Antibody variants against a bacterial 4-oxalocrotonate tautomerase domain-containing protein

The target was a bacterial 4-oxalocrotonate tautomerase domain-containing protein: MPFVTLYLPKGCNNKALEKSMREITAAGADTLENTLTRMVRVTVFESEPERVYEGGRHVKELYPVVLFRIGPGRSPEAKDSFMDQIAQILHENLKCPKENVRGYVLDNEEGHHFCIGGKPKDFTKEVKK

The starting antibody Fv, numbered sequentially along each chain, was: VH: QVQLQESGPGLVKPSETLSLTCTVSGFSIKGKPFHWVRQAPGKGLEWLGVIWSSGHSHYNTPFTSRLTISVDTSKNQFSLKLSSVTAADTAVYYCARIHLDILDHWGQGTLVTVSS VL: EIVLTQSPDFQSVTPKEKVTITCRASQSVGNPLHWYQQKPDQSPKLLIKHASELVSGIPSRFSGSGSGTDFTLTINSLEAEDAATYYCQQGSDFPFTFGQGTKLEIK

Co-folded model of the target and the binder:
């Protein structure tokens, strides 16, 4: 299951955030093998604006951080395409340079790290032919 | 500009294999899924399946035994083979790209007639 | 498989009239319910995405509504150029499916 977490400072426009979350959901289904919109979760965490530092200094510009967690079996090129689309979506909707978007892909290669109600979900069948 | 173009024989004999190619220009097919849709004359749209550049695919249920969708990333192409065709397989065949959950670019379509 | 049933199959309509086309899904669909227009010898053209979002460049006389299993495409003041076949499509589950189509003709 694709899980996307966005870290942003408070103050982004609510309509732009909602649009971004819907579009990221659609982008997951567009790019990742055997993925439907109902499988994609997007969550936004907001910080106080003054609590964003880089290089030991307060960052005035918008630098979205994207964490993308996914189980095994999706191709590198699909994950790269998804991350590129996320960056483009945030660029367009939040009015920040695309290069300001920092993205991390966190692969679960063993297939037992996603649980529903405390029970492991087997994802190896989602992308196997 | 993104452009999709279907190509292949316009006439196929019953029981033989229908074979089509979609050539994509204007961007790379890597990391993007592509779809095949067909439309019999005077009938509605029918989704056939989807493929990723990794070779992973999903087929519509009636076609699982006869349909093969494949990809050649070096040629920026994907293709369709439908075996054991009958007159019911006469249709216009479209290839299409999905973007933000919608089929936003369609080829012009190619008519394939199944006839003796 | 999610079956989409459109109503009506066919309608002959007078210009300036309001036209309503329905799409009923055999089970709940989420956001990926879309409407296409197709004119003779043309590829399908997207009108409405995600049930209610009008696509850029599509006239405002077109609108979409609904959720779950019941969706509606509305043309508020029909123009002659709107004579076409209209399809709903779902991307909520594999296989993706289309409604059977609704053909609109001008009287």
């Amino acid at each position: 299951m694709p899980f996307v977490t966005l870290y942003l400072p408070k103050g982004c426009n609510n309509k732009a955030l909602e649009k971004s979350m819907r579009e990221i959901t659609a982008a997951g289904a567009d790019t990742l093998e055997n993925t439907l919109t109902r499988m994609v979760r997007v969550t936004v965490f907001e910080s106080e604006p003054e609590r964003v530092y880089e290089g030991g200094r307060h960052v005035k510009e918008l630098y979205p951080v994207v964490l993308f967690r996914i189980g095994p079996g999706r191709s590198p090129e699909a994950k790269d395409s998804f991350m590129d689309q996320i960056a483009q979506i945030l660029h367009e909707n939040l009015k920040c340079p695309k290069e300001n978007v920092r993205g991390y892909v966190l692969d679960n290669e063993e297939g037992h790290h996603f649980c529903i109600g405390g029970k492991p979900k087997d994802f190896t069948k989602e992308v196997k032919k | 500009q993104v452009q999709l173009q279907e190509s292949g024989p316009g006439l196929v004999k019953p029981s033989e294999t229908l074979s089509l190619t979609c050539t994509v220009s204007g961007f790379s097919i890597k990391g993007k899924p592509f779809h095949w849709v067909r439309q019999a004359p005077g009938k509605g749209l029918e989704w056939l399946g989807v493929i990723w550049s990794s070779g992973h695919s999903h087929y519509n249920t009636p076609f699982t035994s006869r349909l093969t969708i494949s990809v050649d990333t070096s040629k920026n192409q994907f293709s369709l083979k439908l075996s054991s065709v009958t007159a019911a397989d006469t249709a216009v065949y479209y290839c299409a790209r999905i973007h933000l959950d919608i089929l936003d670019h369609w080829g012009q379509g190619t008519l394939v007639t199944v006839s003796s | 498989e999610i079956v989409l049933t459109q109503s009506p199959d066919f309608q002959s309509v007078t210009p300036k009239e309001k036209v309503t086309i329905t799409c009923r899904a055999s089970q709940s669909v989420g956001n990926p319910l879309h409407w296409y227009q197709q004119k003779p010898d043309q590829s399908p053209k997207l009108l409405i995405k995600h049930a209610s979002e009008l696509v850029s460049g599509i006239p405002s006389r077109f609108s979409g509504s609904g959720s779950g299993t019941d969706f509606t495409l509305t043309i508020n003041s029909l123009e002659a150029e709107d004579a076409a076949t209209y399809y709903c499509q779902q991307g909520s589950d594999f296989p993706f499916t289309f409604g059977q189509g609704t053909k609109l003709e001008i009287k």

All structures and effects described here are unverified computational predictions, not measurements.

In trial 1, the binder carrying L:p.Ser92Trp was predicted to bind about as well as the starting design, the first baseline. (L: and H: mark the binder's light and heavy chains; target residues have no prefix.) In CDR-L3, L:Ser92 only grazed Leu36 and Arg38, whereas tryptophan lay against Arg38. Aromatic rings often pair well with arginine, but this contact brought no evident advantage, and serine stayed.

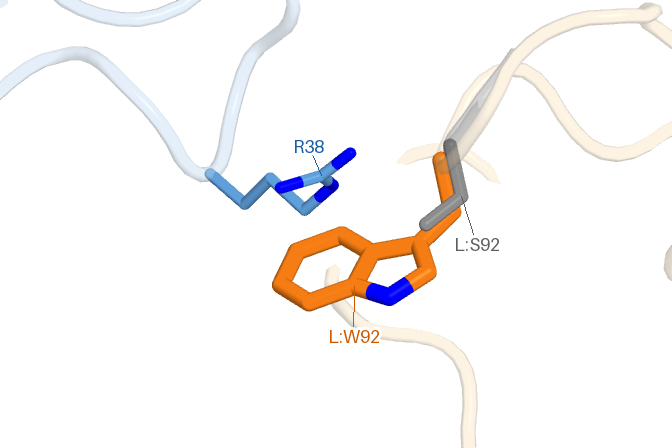
L:p.Ser92Trp beside Arg38, with the old side chain gray, the new one orange and the target blue. Only one of the repeated predictions is pictured each time, with dashes for its possible hydrogen bonds; some don't hold up in repeat predictions, and the text doesn't count them.

Trial 2 introduced H:p.Gly55Ala + L:p.Phe94Ser, and the prediction was that they greatly weakened binding. H:Gly55 in CDR-H2 had no persistent target contact, while L:Phe94 rested on the loop residues Asn34 and Leu36. The variant could not be placed reliably on the target. Lost aromatic packing or lost glycine flexibility may have been responsible, and neither mutation was kept.

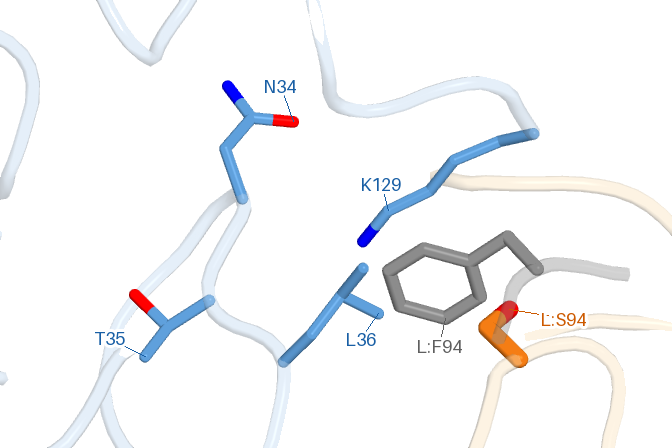
L:p.Phe94Ser with target residues Asn34, Thr35, Leu36 and Lys129.

Trial 3 considered H:p.Leu100Ala + L:p.Gly91Ser, which improved predicted binding. In CDR-H3, H:Leu100 had touched Glu23, Ala27 and Ile89; alanine instead sat against the helical Ala26 and kept the backbone hydrogen bond to Asp30. L:Ser91, like the glycine, only brushed Leu36. Elsewhere, Asp30 gained a salt bridge from H:Lys32 and a hydrogen bond from H:His99, and H:Asp101 reached Leu36. Hydrogen bonds from H:Gly31 to Ser81 and H:Trp52 to Thr31 disappeared, as did contact between H:His56 and Asn34. The smaller alanine may have let the loops settle around Asp30, although neither mutation was tested alone. Both entered the baseline.

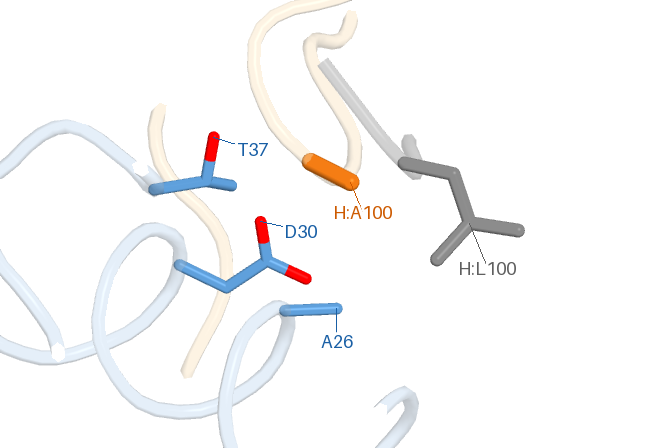
H:p.Leu100Ala near Ala26, Asp30 and Thr37, with the old binder laid onto the new pose.

Against the target, H:p.Lys32Asp + L:p.Phe94Tyr made for a far worse predicted binder in trial 4. H:Lys32 in CDR-H1 had paired with Asp30, so aspartate would bring like charges together. Tyrosine added a hydroxyl to the ring that had covered Asn34 and Leu36. Either change could have hurt, but no dependable bound structure emerged to settle the matter, and the baseline stood.

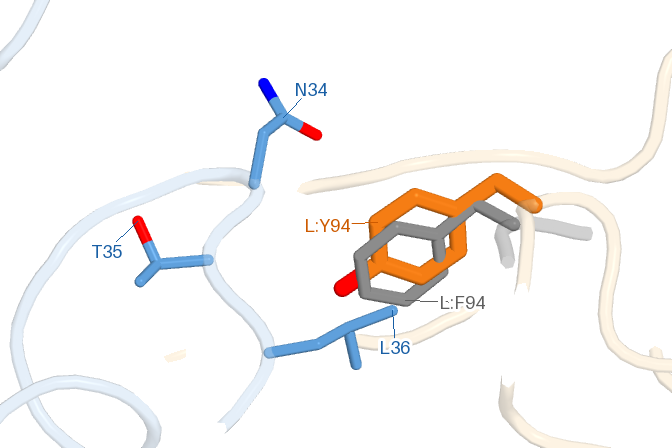
L:p.Phe94Tyr near Asn34, Thr35 and Leu36, with the variant laid onto the earlier design's pose.

Variant H:p.Trp52Arg, modelled in trial 5, showed a loss in expected affinity. H:Trp52 in CDR-H2 had spread across Leu32, Glu33 and Asn34 and hydrogen-bonded to the Leu32 backbone. Arginine bonded to the backbones of both Ala29 and Leu32 but left Asn34, and the links from H:Lys32 to Asp30 and H:Ser54 to Glu33 broke. An extra hydrogen bond apparently could not replace a broad, rigid ring, so tryptophan stayed.

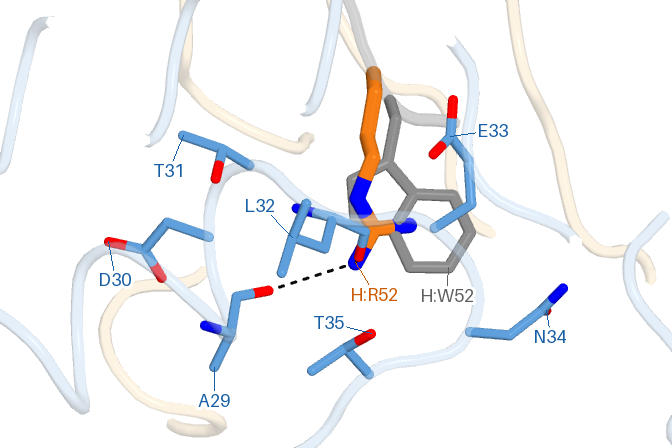
H:p.Trp52Arg beside the target segment from Ala29 to Thr35.

Relative to the baseline, H:p.Asp101Phe + L:p.Phe96Gly made the computed interaction much weaker in trial 6. H:Asp101 had contacted Leu36 and Thr37, hydrogen-bonding to both the backbone and side chain of Thr37, while L:Phe96 leaned on Leu36. The variant's placement was uncertain, but a phenylalanine side chain cannot make those bonds, and glycine offers no ring to cover leucine. The pair was discarded.

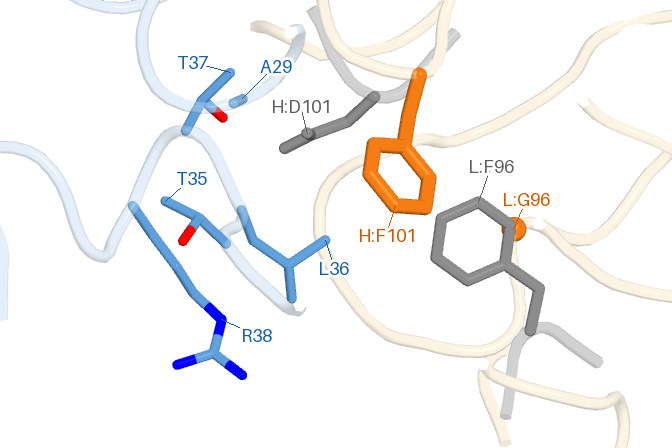
H:p.Asp101Phe + L:p.Phe96Gly with Ala29 and the target segment from Thr35 to Arg38.

Carrying L:p.Ser91Phe + L:p.Phe94Ser, the binder of trial 7 was expected to be weaker than the baseline. Despite its bulk, L:Phe91 still scarcely reached Leu36. L:Ser94 gave up the packing on Asn34 and Leu36, and H:His58 lost its hydrogen bond to Asn34. Together with trial 2, this suggested that the L:Phe94 ring mattered, although neither trial isolated it. Both mutations were dropped.

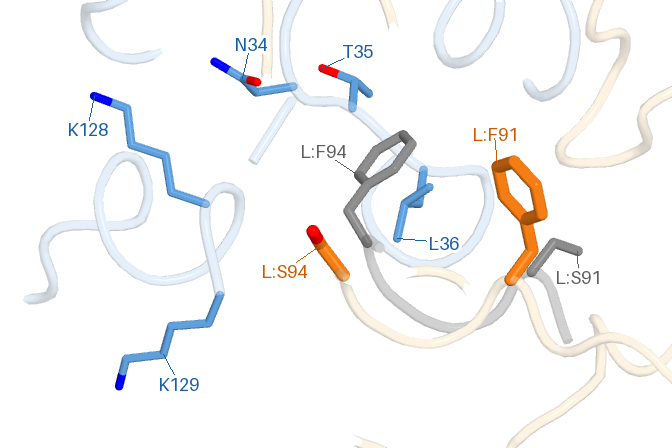
L:p.Ser91Phe + L:p.Phe94Ser with Asn34, Thr35, Leu36, Lys128 and Lys129.

In trial 8, H:p.Trp52Asn was predicted to weaken binding. Asparagine hydrogen-bonded to Glu33 but lost tryptophan's backbone bond and its packing from Leu32 to Asn34. H:Ser54 released Glu33, while H:His56 picked up Ser75. A small polar group seemed a poor substitute for the ring's surface, and the baseline held.

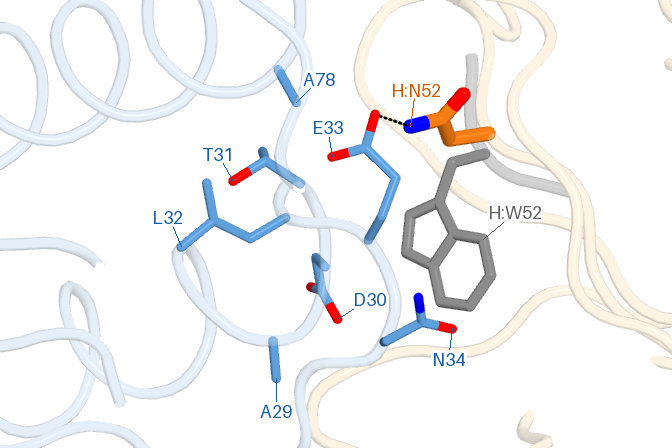
H:p.Trp52Asn with Ala78 and the target segment from Ala29 to Asn34.

Trial 9 examined H:p.Trp52Leu + H:p.His99Asn, which sharply worsened modelled binding. Leucine is hydrophobic but lacks the indole's flat face and its donor for the Leu32 backbone, and asparagine may not have reached Asp30 as H:His99 did. Without a trustworthy complex, both explanations remained conjecture. Neither mutation was retained.

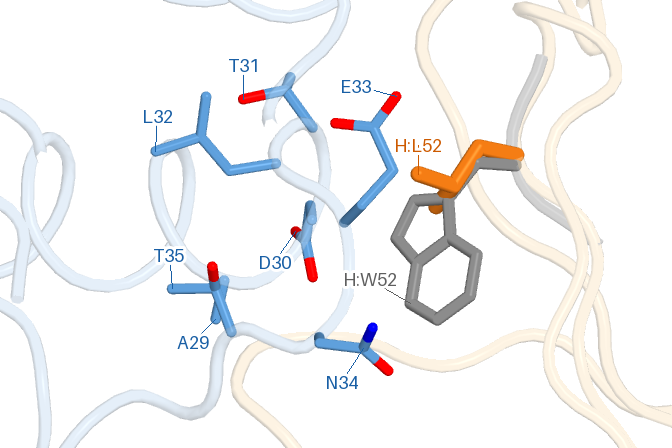
H:p.Trp52Leu alongside target residues Ala29 through Thr35.

In trial 10, H:p.Gly31Ala + L:p.Ser92Thr made for an essentially unchanged binder in the model. H:Gly31 had skimmed Asp30, Thr31, Ser81 and Gln85, and alanine formed a backbone hydrogen bond to Gln85. L:Thr92 kept the backbone bond to Arg38 that serine now made, an interaction requiring no particular side chain. The baseline remained.

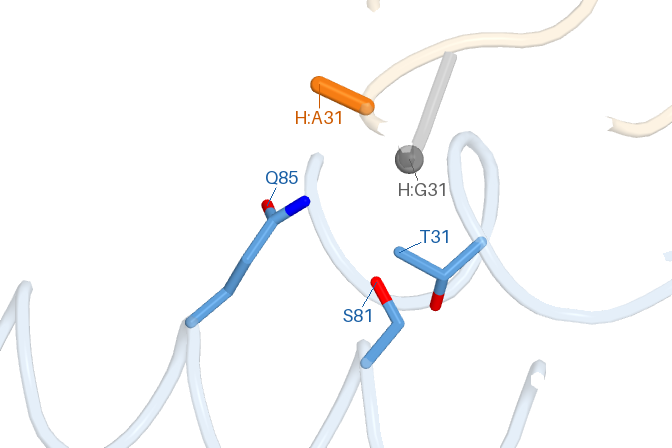
H:p.Gly31Ala near Thr31, Ser81 and Gln85.

Variant H:p.Gly31Arg + H:p.Asp101His showed a predicted loss in affinity in trial 11. H:Arg31 made only glancing contacts, with no salt bridge to Asp30. H:His101 lay against Ala29, Leu36 and Thr37 but lacked aspartate's hydrogen bonds to Thr37, and H:His99 let go of Asp30. The missing polar contacts plausibly outweighed the added packing, and the pair was set aside.

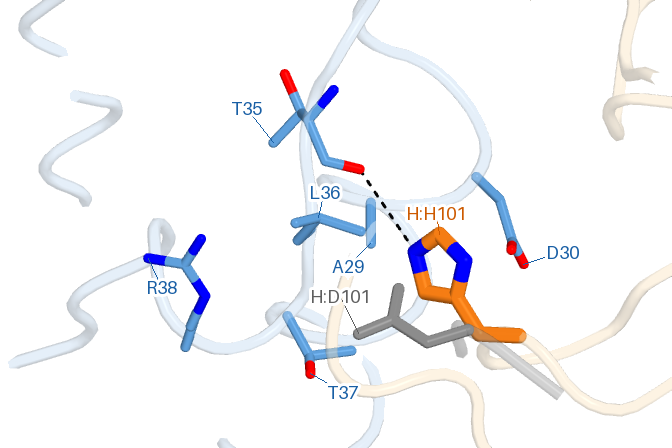
H:p.Asp101His with Ala29, Asp30 and target residues Thr35 through Arg38.

Compared with the baseline, H:p.Lys32Arg + H:p.Trp52Arg made the modelled interaction weaker in trial 12. H:Arg32 kept the salt bridge and also pressed against Asp30. H:Arg52 bonded to the backbones of Ala29, Asp30 and Leu32 but packed only against Glu33, which again lost its bond from H:Ser54. As in trial 5, removing tryptophan was the likely cost, and the variant was dropped.

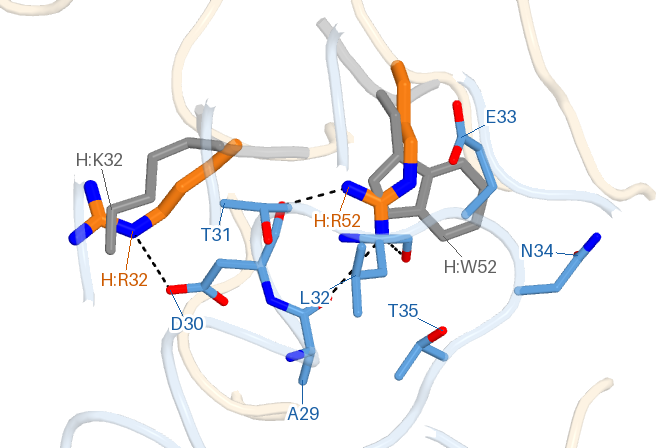
H:p.Lys32Arg + H:p.Trp52Arg beside target residues Ala29 through Thr35.

Carrying H:p.Ser54Met + L:p.Ser91Gln in trial 13, the binder was predicted to bind more weakly than the baseline. Methionine traded the H:Ser54 hydrogen bond to Glu33 for contact with Ser75 and Glu77, while L:Gln91 stayed at the fringe of Leu36. A small hydroxyl may suit the Glu33 carboxylate better, though the two effects were not separated. Both serines stayed.

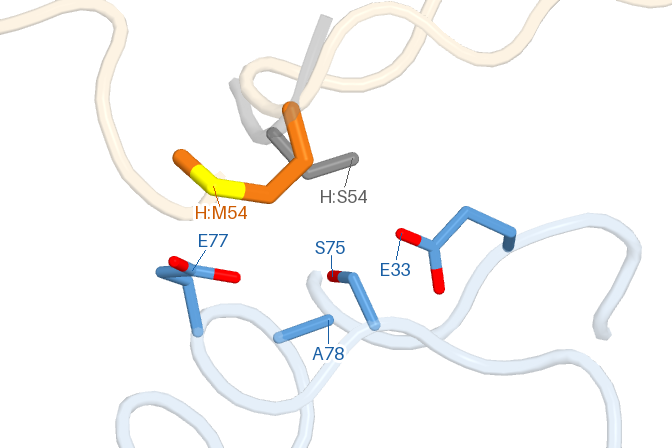
H:p.Ser54Met among Glu33, Ser75, Glu77 and Ala78.

For H:p.His56Gly + L:p.Ser92Trp in trial 14, the prediction was strengthened binding. Glycine surrendered most of the H:His56 contact with Glu33, while L:Trp92 kept the backbone bond to Arg38 and added packing against it. H:Trp52 gained a hydrogen bond to the Ala29 backbone and contact with Thr31. Because L:p.Ser92Trp had been neutral in trial 1, the benefit may have come from extra room in CDR-H2, or from L:Trp92 acting differently in the altered interface. Both mutations joined the baseline.

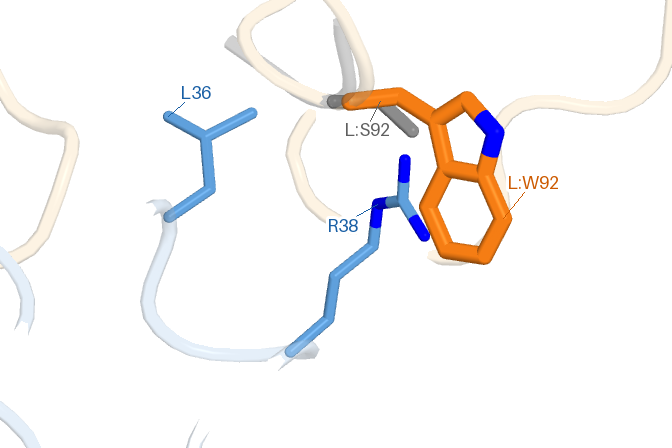
L:p.Ser92Trp beside Leu36 and Arg38.

Trial 15 considered H:p.Ile98Ala, which improved computed binding. Both isoleucine and alanine made only marginal contact with Asp30, so local contacts did not explain the gain. Elsewhere, H:Ser54 came to rest on Ala78, perhaps because a less bulky CDR-H3 allowed a small shift. The mutation was carried into the baseline.

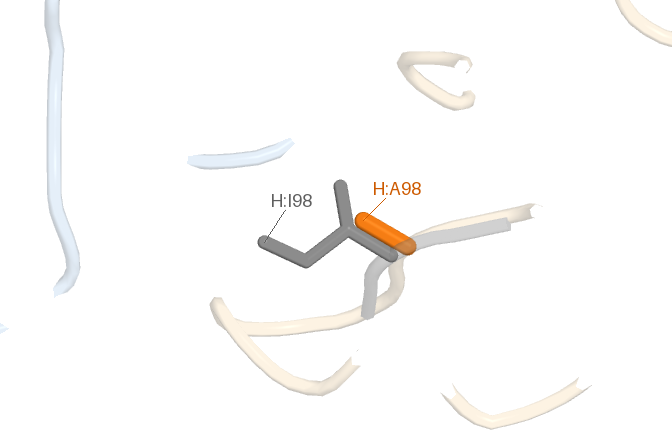
H:p.Ile98Ala, with no target residue close enough to be drawn.

Against the target, L:p.Asp93Gln made for a binder of about the same predicted strength in trial 16. L:Asp93 had formed a salt bridge with Arg38, whereas glutamine merely brushed Leu36 and Arg38. The bridge apparently contributed little, as can happen when water competes for both charges. Aspartate was retained.

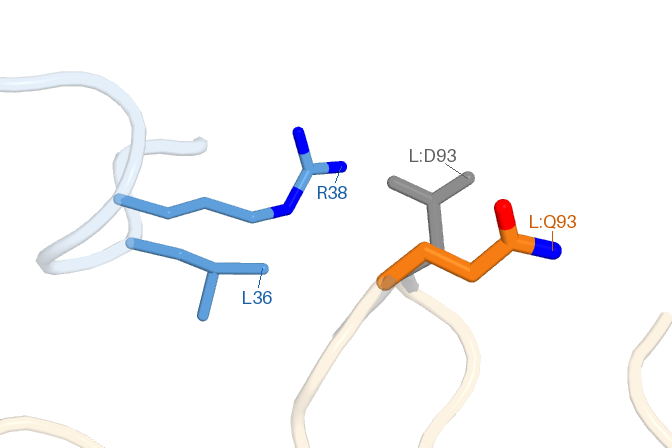
L:p.Asp93Gln near Leu36 and Arg38.

Variant H:p.Asp101Asn showed no appreciable change in computed affinity in trial 17. Asparagine kept the Leu36 contact and the bond to the Thr37 backbone, and exchanged the bond to the Thr37 side chain for one to the Thr35 backbone. Packing against Thr37 lapsed, as did that of H:Lys32 against Asp30. Compact hydrogen bonding thus seemed more important here than charge. The baseline stood.

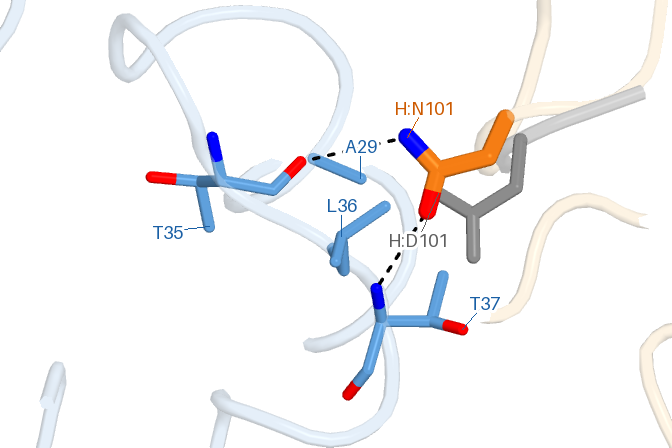
H:p.Asp101Asn with Ala29, Thr35, Leu36 and Thr37.

The best design was that of trial 15, predicted to bind far better than the start. It carried H:p.His56Gly + H:p.Ile98Ala + H:p.Leu100Ala + L:p.Gly91Ser + L:p.Ser92Trp, giving the sequence: VH: QVQLQESGPGLVKPSETLSLTCTVSGFSIKGKPFHWVRQAPGKGLEWLGVIWSSGGSHYNTPFTSRLTISVDTSKNQFSLKLSSVTAADTAVYYCARAHADILDHWGQGTLVTVSS VL: EIVLTQSPDFQSVTPKEKVTITCRASQSVGNPLHWYQQKPDQSPKLLIKHASELVSGIPSRFSGSGSGTDFTLTINSLEAEDAATYYCQQSWDFPFTFGQGTKLEIK

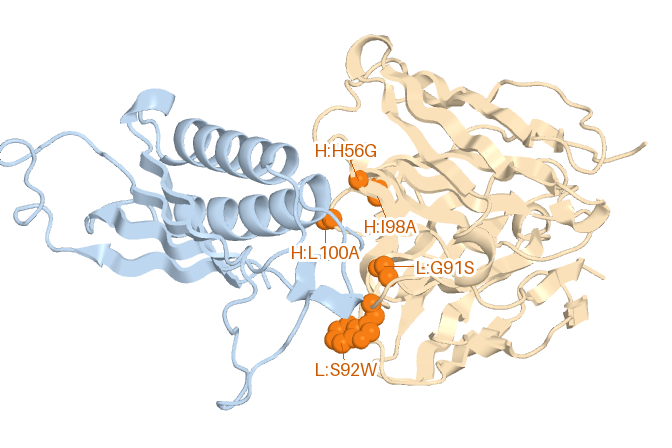
The whole final complex, with the target pale blue, the binder pale orange and side chains that differ from the start as orange spheres.

Overall, the predictions favored a binder that gripped the target from Ala26 to Arg38. At the helical Asp30, they favored a positive side chain such as H:Lys32, supported by H:Pro33 packing and hydrogen bonds from H:His99 and the H:Ala100 backbone. Along the adjoining loop, they favored aromatic surfaces, most clearly H:Trp52 over Thr31 to Asn34, and probably L:Phe94 and L:Phe96 around Leu36. Polar partners completed the site: H:Ser54 for Glu33, H:His58 for Asn34, and H:Asp101 or asparagine for Thr37. Small residues were preferred at H:Ala98 and, on evidence from paired mutations only, at H:Ala100 and H:Gly56. Near Arg38, L:Trp92 was accommodated and the charge of L:Asp93 appeared dispensable. The predictions argued against replacing H:Trp52 and, less directly, against facing Asp30 with an acid in place of H:Lys32, removing the rings around Leu36, or trading hydrogen bonds to Glu33 and Thr37 for bulk.